Side-chain replacements in a nanobody against a putative nickel-responsive regulator

The target is a putative nickel-responsive regulator from the TACK group, possibly a single domain of it.

Target sequence: MPGVIRFGVSLPSDVAREFDEVISKVGYKNRSKAILDAVKSFLADLKWTMGGSERVVGSLSFLYDHGVKGLEDYLTDIEHGFRSIITAVLHIHVTDRICHKIIAVEGPAEEIKKLALKIASKKGVEQLKVNVATI

Starting nanobody, numbered sequentially along the chain: QVQLQESGGGLVQPGGSLRLSCAASGRVDRIDDMSWFRQAPGKEREFVATAGINPDYKFYADSVQGRFTVSRDNAKNTVYLQMNSLKPEDTAVYYCAIVSTRGGYVKVKYWGQGTQVTVSS

Predicted complex (target, then binder):
Amino acid sequence: MPGVIRFGVSLPSDVAREFDEVISKVGYKNRSKAILDAVKSFLADLKWTMGGSERVVGSLSFLYDHGVKGLEDYLTDIEHGFRSIITAVLHIHVTDRICHKIIAVEGPAEEIKKLALKIASKKGVEQLKVNVATI
Amino acid sequence: QVQLQESGGGLVQPGGSLRLSCAASGRVDRIDDMSWFRQAPGKEREFVATAGINPDYKFYADSVQGRFTVSRDNAKNTVYLQMNSLKPEDTAVYYCAIVSTRGGYVKVKYWGQGTQVTVSS
């Protein structure tokens, strides 16, 4: 049945204040719209976290310090081992030491999760972001 | 602040079994994974297994698939690793970890101190 469900929530006052300030700056007209968007984002995170065999398409994006010994070879080996789900790789030099890598993926969500865990656990890798959608 | 304490390591004969435990002290986000990694002498730390809050959500490294079982007691914030059919190449320090995927960022939030597992005759 279409419609709305109403319920109350409590937040620490500092969190609520920051939320109101930020959503006003970005142009939200009211809390309900902003909260709906936040809940949808959270639900997407939960689906990703639960994993499974459903097919997803998307990318892994991360920064790494190419000065860390063995890291580039390790990343190359990981990319080779996951070739069946990797559709493209972008390598971008950000600074003399910091590289940005974007790995395009398509495959079972659990395989993308395994790839992400292997990369995220490696010293010298920062800010690994997984962005996927179900297909 | 979360602290992770592994236990259950030791010396075991090839073909034997061990059960590792890792208890988290403090608040653990329910949606975070509880994971096991290991580091053999002279090698890089590698992924072993992960357990999500959903009992069906478990992943294993290929090298341990079929021999190791991860499980999680959400009420106790404790993850277990049942290791069967142990081989000398399973010798390593085993680390417990809390892994966040919040906002799409994958990050190891906390590492445990590690527990030694040695498989030798």
């Amino acid at each position: 049945m279409p419609g709305v469900i109403r319920f109350g929530v409590s937040l620490p006052s500092d969190v609520a204040r920051e939320f109101d300030e930020v959503i006003s700056k970005v142009g939200y007209k009211n809390r309900s719209k902003a909260i709906l968007d936040a809940v949808k984002s959270f639900l997407a995170d939960l689906k990703w976290t639960m994993g499974g065999s459903e097919r997803v398409v998307g990318s892994l994006s991360f920064l790494y310090d190419h000065g860390v010994k063995g890291l580039e070879d390790y990343l190359t080996d990981i990319e080779h081992g996951f070739r069946s789900i990797i559709t493209a790789v972008l390598h971008i030099h950000v600074t003399d030491r910091i590289c940005h890598k974007i790995i395009a993926v398509e495959g079972p969500a659990e395989e993308i999760k395994k790839l992400a865990l292997k990369i995220a656990s490696k010293k010298g890798v920062e800010q690994l972001k997984v962005n996927v959608a179900t297909i | 602040q979360v602290q992770l304490q592994e236990s259950g390591g030791g010396l075991v004969q090839p073909g034997g079994s061990l059960r590792l435990s890792c208890a988290a002290s403090g608040r653990v986000d329910r949606i975070d994974d509880m994971s096991w990694f290991r580091q053999a002498p002279g090698k890089e730390r590698e992924f072993v297994a992960t357990a999500g809050i959903n009992p069906d959500y478990k992943f294993y490294a290929d090298s341990v698939q079929g021999r190791f079982t991860v499980s999680r007691d959400n009420a106790k914030n404790t993850v277990y690793l049942q290791m069967n059919s142990l081989k000398p190449e399973d010798t390593a320090v085993y680390y417990c970890a809390i892994v966040s995927t919040r906002g799409g960022y994958v990050k190891v939030k906390y590492w445990g101190q590690g527990t030694q597992v040695t498989v030798s005759s």

All structures and the direction of each binding change are computed predictions that no measurement has confirmed.

1. T101S shortens a CDR3 side chain that rests against the target's Trp48. The calculation favors this design, which becomes the current lead. Ser101 only grazes target Asp45, Trp48 and Thr49, while framework Phe47 and Trp111 gain contacts with target Lys118 and Ser121, respectively. Removing a methyl group may let the nanobody settle more closely elsewhere.

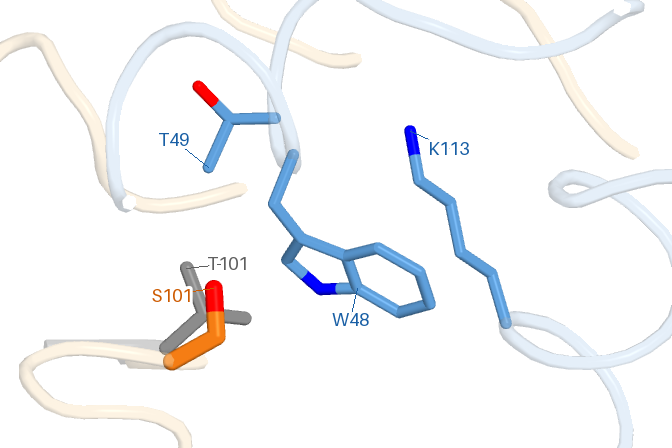
T101S near target Trp48, Thr49 and Lys113, with the old side chain gray, the new one orange and the target's residues blue. Dashes in these pictures mark polar contacts in a single prediction; the text goes by what most predictions agree on, which may be fewer bonds.

2. I31L/S101D alters CDR1's Ile31, which lies against target Phe42 and Leu46, together with the lightly touching Ser101. The pair is disfavored. Leu31 keeps both contacts and Asp101 hydrogen-bonds to target Trp48, but the nanobody's Gly103 loses its backbone hydrogen bond to target Asp45. A new carboxylate near that acid may be repelled, although the two effects cannot be separated.

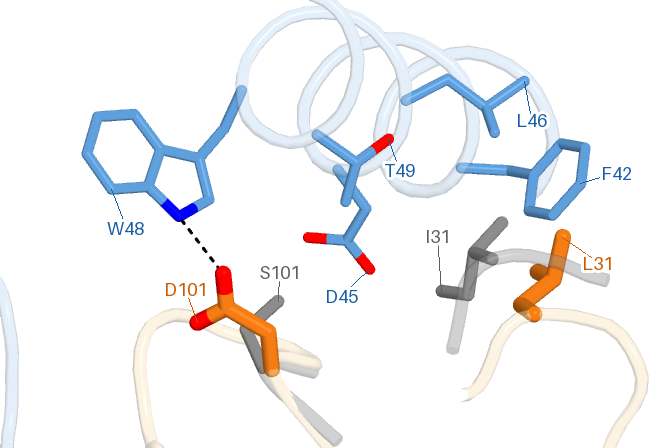
I31L/S101D with target Phe42, Asp45, Leu46, Trp48 and Thr49.

3. R102P replaces a CDR3 arginine that brushes target Phe42 and Asp45. The calculation disfavors it. Pro102 retains only a light touch on Asp45. Salt bridges form to target Lys113 and Lys114, but contacts with target Ala116, Leu117 and Lys118 are lost. Proline may constrain the loop in a way that shifts the whole nanobody.

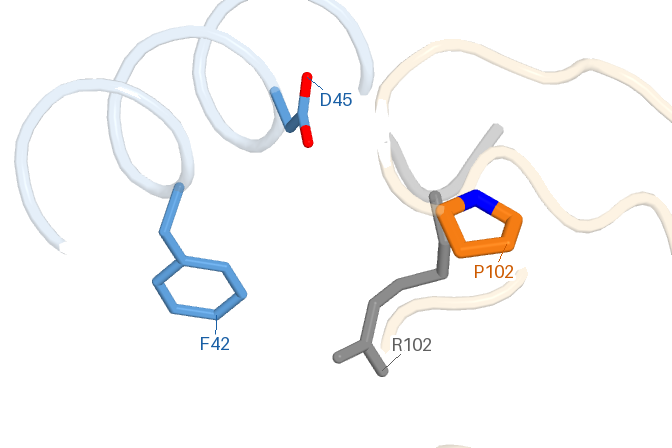
R102P beside target Phe42 and Asp45.

4. I31H/Y105E changes Ile31, on target Phe42 and Leu46, and CDR3's Tyr105, which lies across target Gln127 and Lys129. This design is disfavored relative to the current lead. His31 trades Leu46 for Asp45, and Glu105 keeps the tyrosine's partners without forming a salt bridge to the lysine. Either replacement could be giving up useful nonpolar packing.

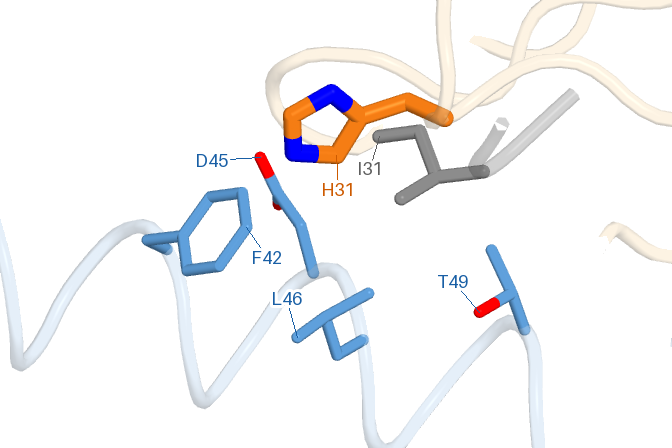
I31H among target Phe42, Asp45, Leu46 and Thr49.

5. R30P/I31R replaces CDR1's Arg30, which has no lasting target contact, and Ile31, again on target Phe42 and Leu46. Favored by the calculation, this design becomes the current lead. Arg31 preserves both contacts and adds a salt bridge to target Asp45, while Pro30 skims the same helix. The nanobody's Asp33 and Ile53 backbone gain hydrogen bonds to target Thr49, and Asp33 pairs with target Lys113. Arginine plausibly suits this mixed surface with its nonpolar stem and charged tip, and proline may steady the loop, but neither can be credited alone.

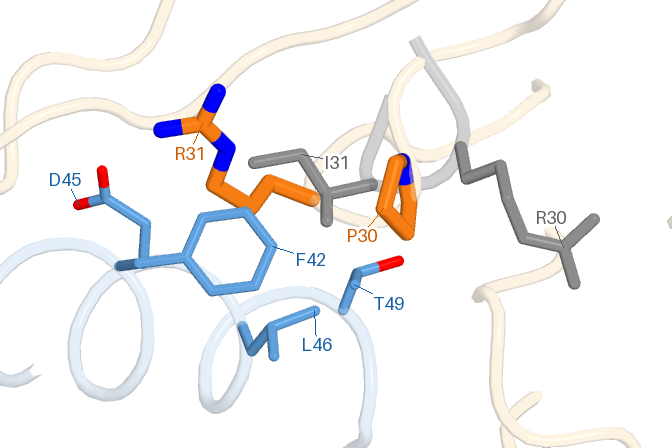
R30P/I31R with target Phe42, Asp45, Leu46 and Thr49.

6. Y57L/G104N changes two loops. CDR2's Tyr57 contacts target Thr49, Met50, Gly51 and Lys113, hydrogen-bonding to the last, and CDR3's Gly104 pairs backbone to backbone with target Val130. The calculation strongly disfavors the combination. No reliable binding arrangement emerges, so contacts cannot explain the result. Leucine lacks a hydrogen-bonding side chain and asparagine might obstruct the backbone pairing, so either could be responsible.

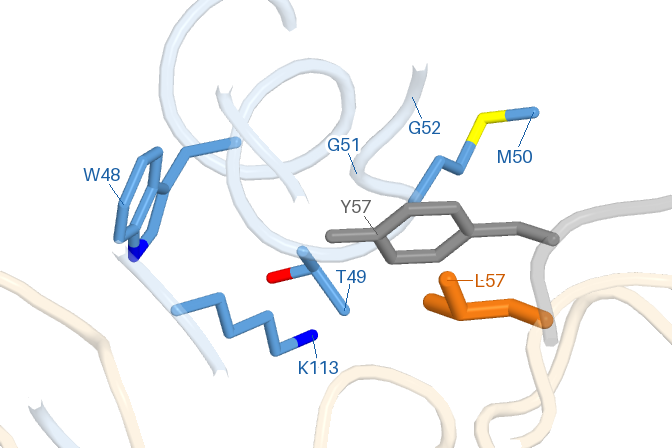
Y57L near target Trp48, Thr49, Met50, Gly51, Gly52 and Lys113.

7. G103K/G104S adds side chains to adjacent CDR3 glycines. The Gly103 backbone hydrogen-bonds to target Asp45 and Lys129, and that of Gly104 to target Val130. This design is strongly disfavored, and the model cannot place it on the target with confidence. Glycine probably permits the close approach or backbone angles needed here. Designs 6 and 7 both replace Gly104, which implicates that position without isolating it.

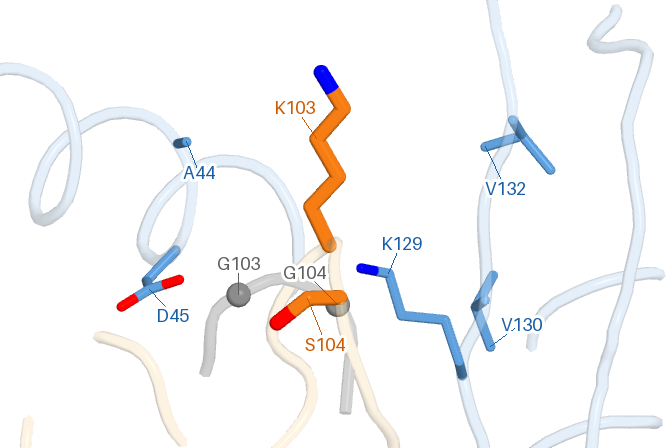
G103K/G104S laid onto the earlier design's pose, with target Ala44, Asp45, Lys129, Val130 and Val132.

8. Y105M exchanges the ring lying on target Gln127 and Lys129 for a flexible chain. The calculation favors the current lead over this design. Met105 keeps both partners and reaches target Leu128, while neighboring Val106 trades target Val130 for Ala120. Since glutamate also appeared in a disfavored design, a flat ring may cover these long target side chains better than a flexible one.

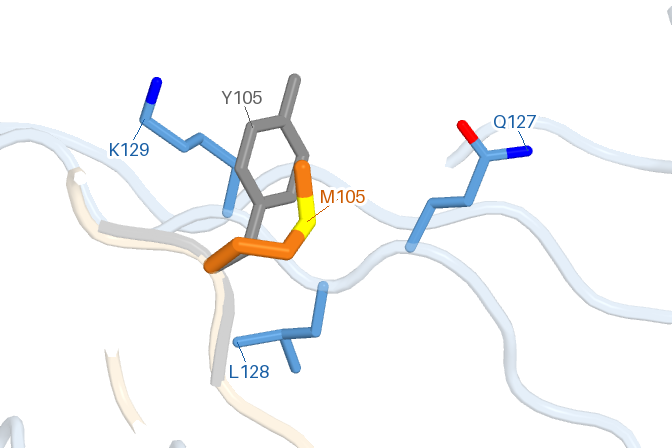
Y105M against target Gln127, Leu128 and Lys129.

9. S101T restores the original threonine where the current lead's serine now sits against target Trp48. The reversal is disfavored. Thr101 touches and hydrogen-bonds to Trp48, but the nanobody's Val106 leaves that ring and its Ile53 loses hold of target Thr49. As in design 1, serine is preferred, suggesting that small size matters more here than an added hydrogen bond.

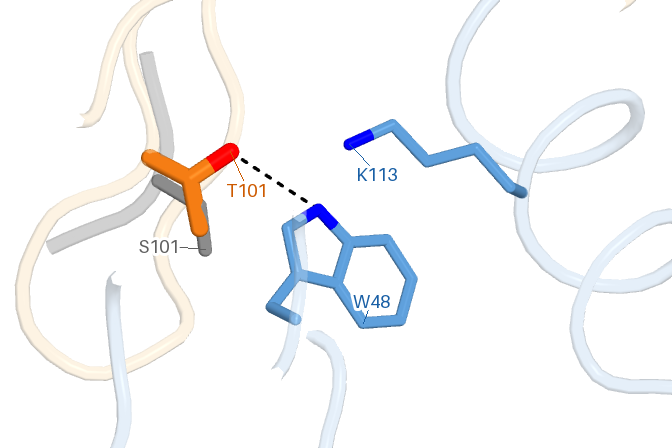
S101T with target Trp48 and Lys113.

10. F59W enlarges a CDR2 ring that rests on target Glu110, Lys113, Lys114 and Leu117. The calculation disfavors this replacement by a wide margin. Trp59 loses Glu110, while the nanobody's Ile53 and Tyr57 lose target Thr49 and Met50, respectively. The bulkier ring probably pushes CDR2 away from the end of the neighboring helix.

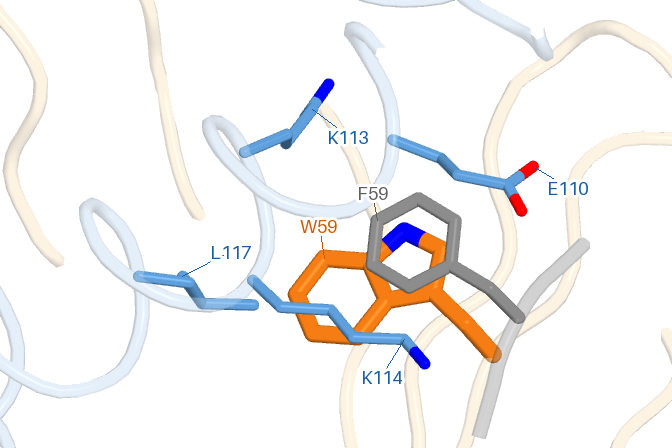
F59W against target Glu110, Lys113, Lys114 and Leu117.

11. Y57F removes the hydroxyl from the tyrosine that touches target Thr49, Met50 and Gly51 and hydrogen-bonds to target Lys113. This design is strongly disfavored. Phe57 lies instead against target Glu110, Lys113 and Lys114, and the nanobody's Asp33 and Ile53 lose their hydrogen bonds to Thr49. A polar group at position 57 may help keep CDR2 in place.

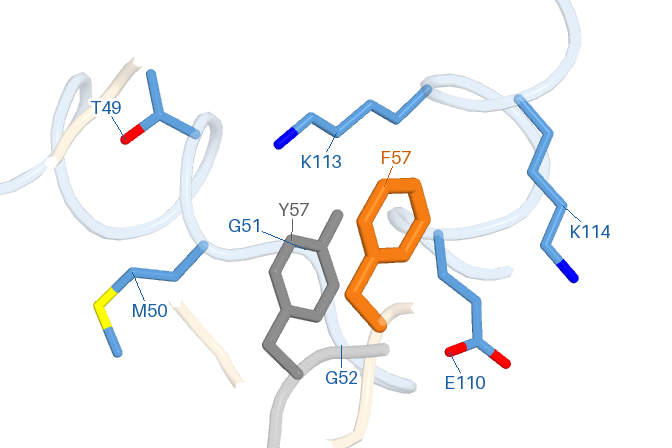
Y57F with target Thr49, Met50, Gly51, Gly52, Glu110, Lys113 and Lys114.

12. P30R/R31K replaces Pro30, which skims target Phe42, Leu46 and Thr49, and Arg31, which contacts Phe42 and Leu46 and pairs with target Asp45. The calculation strongly disfavors the pair. Arg30 makes no stable contact. Lys31 keeps the salt bridge but leaves Phe42 and Leu46 for Thr49, which loses its hydrogen bonds to the nanobody's Asp33 and Ile53. Charge alone appears insufficient, and arginine's packing, proline's rigidity or both may matter.

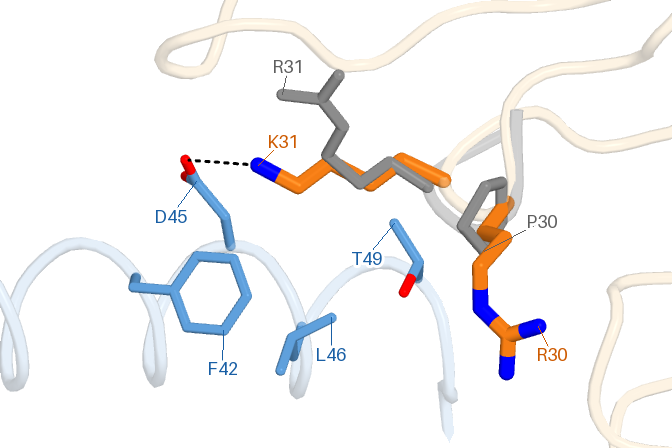
P30R/R31K near target Phe42, Asp45, Leu46 and Thr49.

13. Y57E puts an acid in place of the tyrosine spanning target Thr49, Met50, Gly51 and Lys113. The current lead is strongly favored over this design. Glu57 touches only Met50 and forms no salt bridge with Lys113, while the nanobody's Arg31 loses its bridge to target Asp45. Polarity alone seems inadequate, perhaps because a carboxylate cannot donate hydrogen bonds to nearby backbone carbonyls.

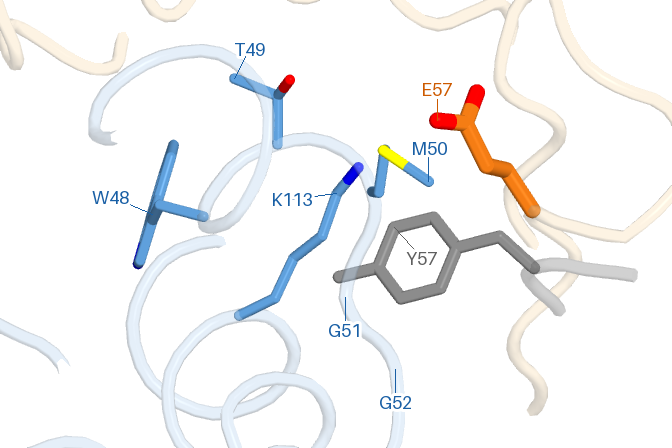
Y57E with target Trp48, Thr49, Met50, Gly51, Gly52 and Lys113.

14. V99Y enlarges a CDR3 residue that sits on target Leu117. It is heavily disfavored by the calculation. Tyr99 still touches Leu117, but the nanobody's Thr50 no longer does, and Asp33 and Ile53 lose their hydrogen bonds to target Thr49. The ring probably takes more room than this part of the interface allows.

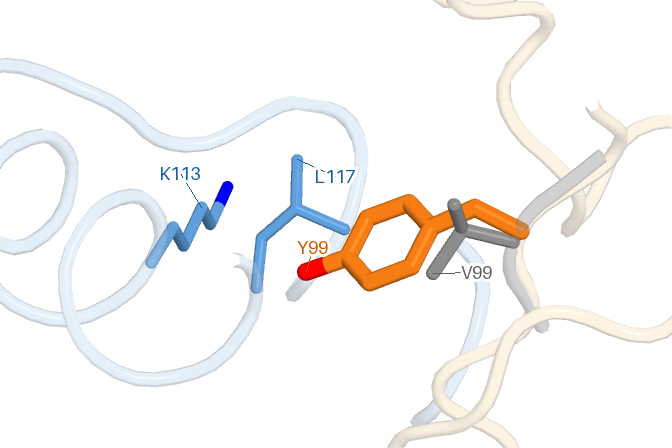
V99Y beside target Lys113 and Leu117.

15. Y57N/F59L shrinks two CDR2 aromatics: Tyr57, on target Thr49, Met50, Gly51 and Lys113, and Phe59, on target Glu110, Lys113, Lys114 and Leu117. The calculation favors this design, making it the current lead. Asn57 gives up Lys113 but hydrogen-bonds to the backbone of target Trp48 and Thr49 while still touching Met50 and Gly51. Leu59 keeps all of phenylalanine's partners except Leu117. The amide may cap the target helix, supplying a donor that leucine, phenylalanine and glutamate side chains lack, and Leu59 may ease the approach. Neither replacement is tested alone.

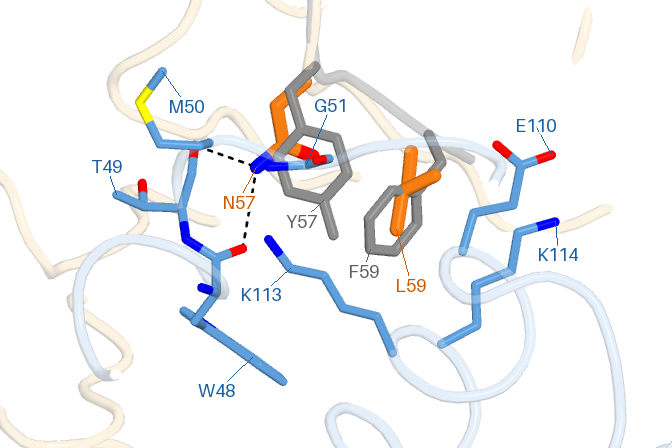
Y57N/F59L with target Trp48, Thr49, Met50, Gly51, Glu110, Lys113 and Lys114.

Design 15 is the best overall. It carries R30P/I31R/Y57N/F59L/T101S and is strongly favored over the starting nanobody, with a confidently predicted interface.

Final sequence: QVQLQESGGGLVQPGGSLRLSCAASGRVDPRDDMSWFRQAPGKEREFVATAGINPDNKLYADSVQGRFTVSRDNAKNTVYLQMNSLKPEDTAVYYCAIVSSRGGYVKVKYWGQGTQVTVSS

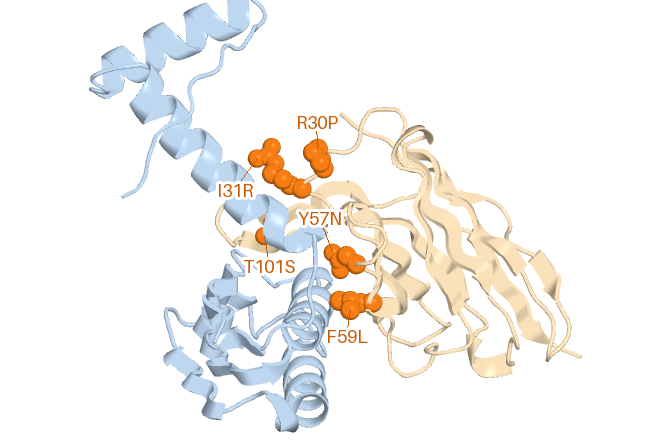
The final complex, with the target pale blue, the nanobody pale orange and side chains that differ from the start as orange spheres.

The predictions favor a binder that holds three parts of this target. On the helix from Phe42 to Met50, they favor nanobody Arg31, alongside Pro30, to combine packing on target Phe42 and Leu46 with a salt bridge to target Asp45. A small serine at 101 suits target Trp48. An uncharged hydrogen-bond donor at 57, best as asparagine paired with Leu59, suits the helix end. Hydrogen bonds from nanobody Asp33 and Ile53 to target Thr49 also seem important, since one or both vanish in many disfavored designs.

On the helix from Glu110 to Ser121, the predictions favor modest nonpolar side chains at nanobody positions 59 and 99. In the final model, framework Phe37, Phe47 and Trp111 add packing, and nanobody Asp33, Asp62 and Glu44 pair with target Lys113, Lys114 and Lys122, respectively. Along target Gln127 to Val130, the favored CDR3 keeps Gly103, Gly104 and Tyr105, with the Gly104 and Val106 backbones bonded to the target's.

The calculations argue against added bulk at 59, 99 or 101, proline at 102, side chains on the glycine pair, and a purely nonpolar or acidic residue at 57. A new local contact is not favored in these designs when it comes with a looser hold on the rest of the surface.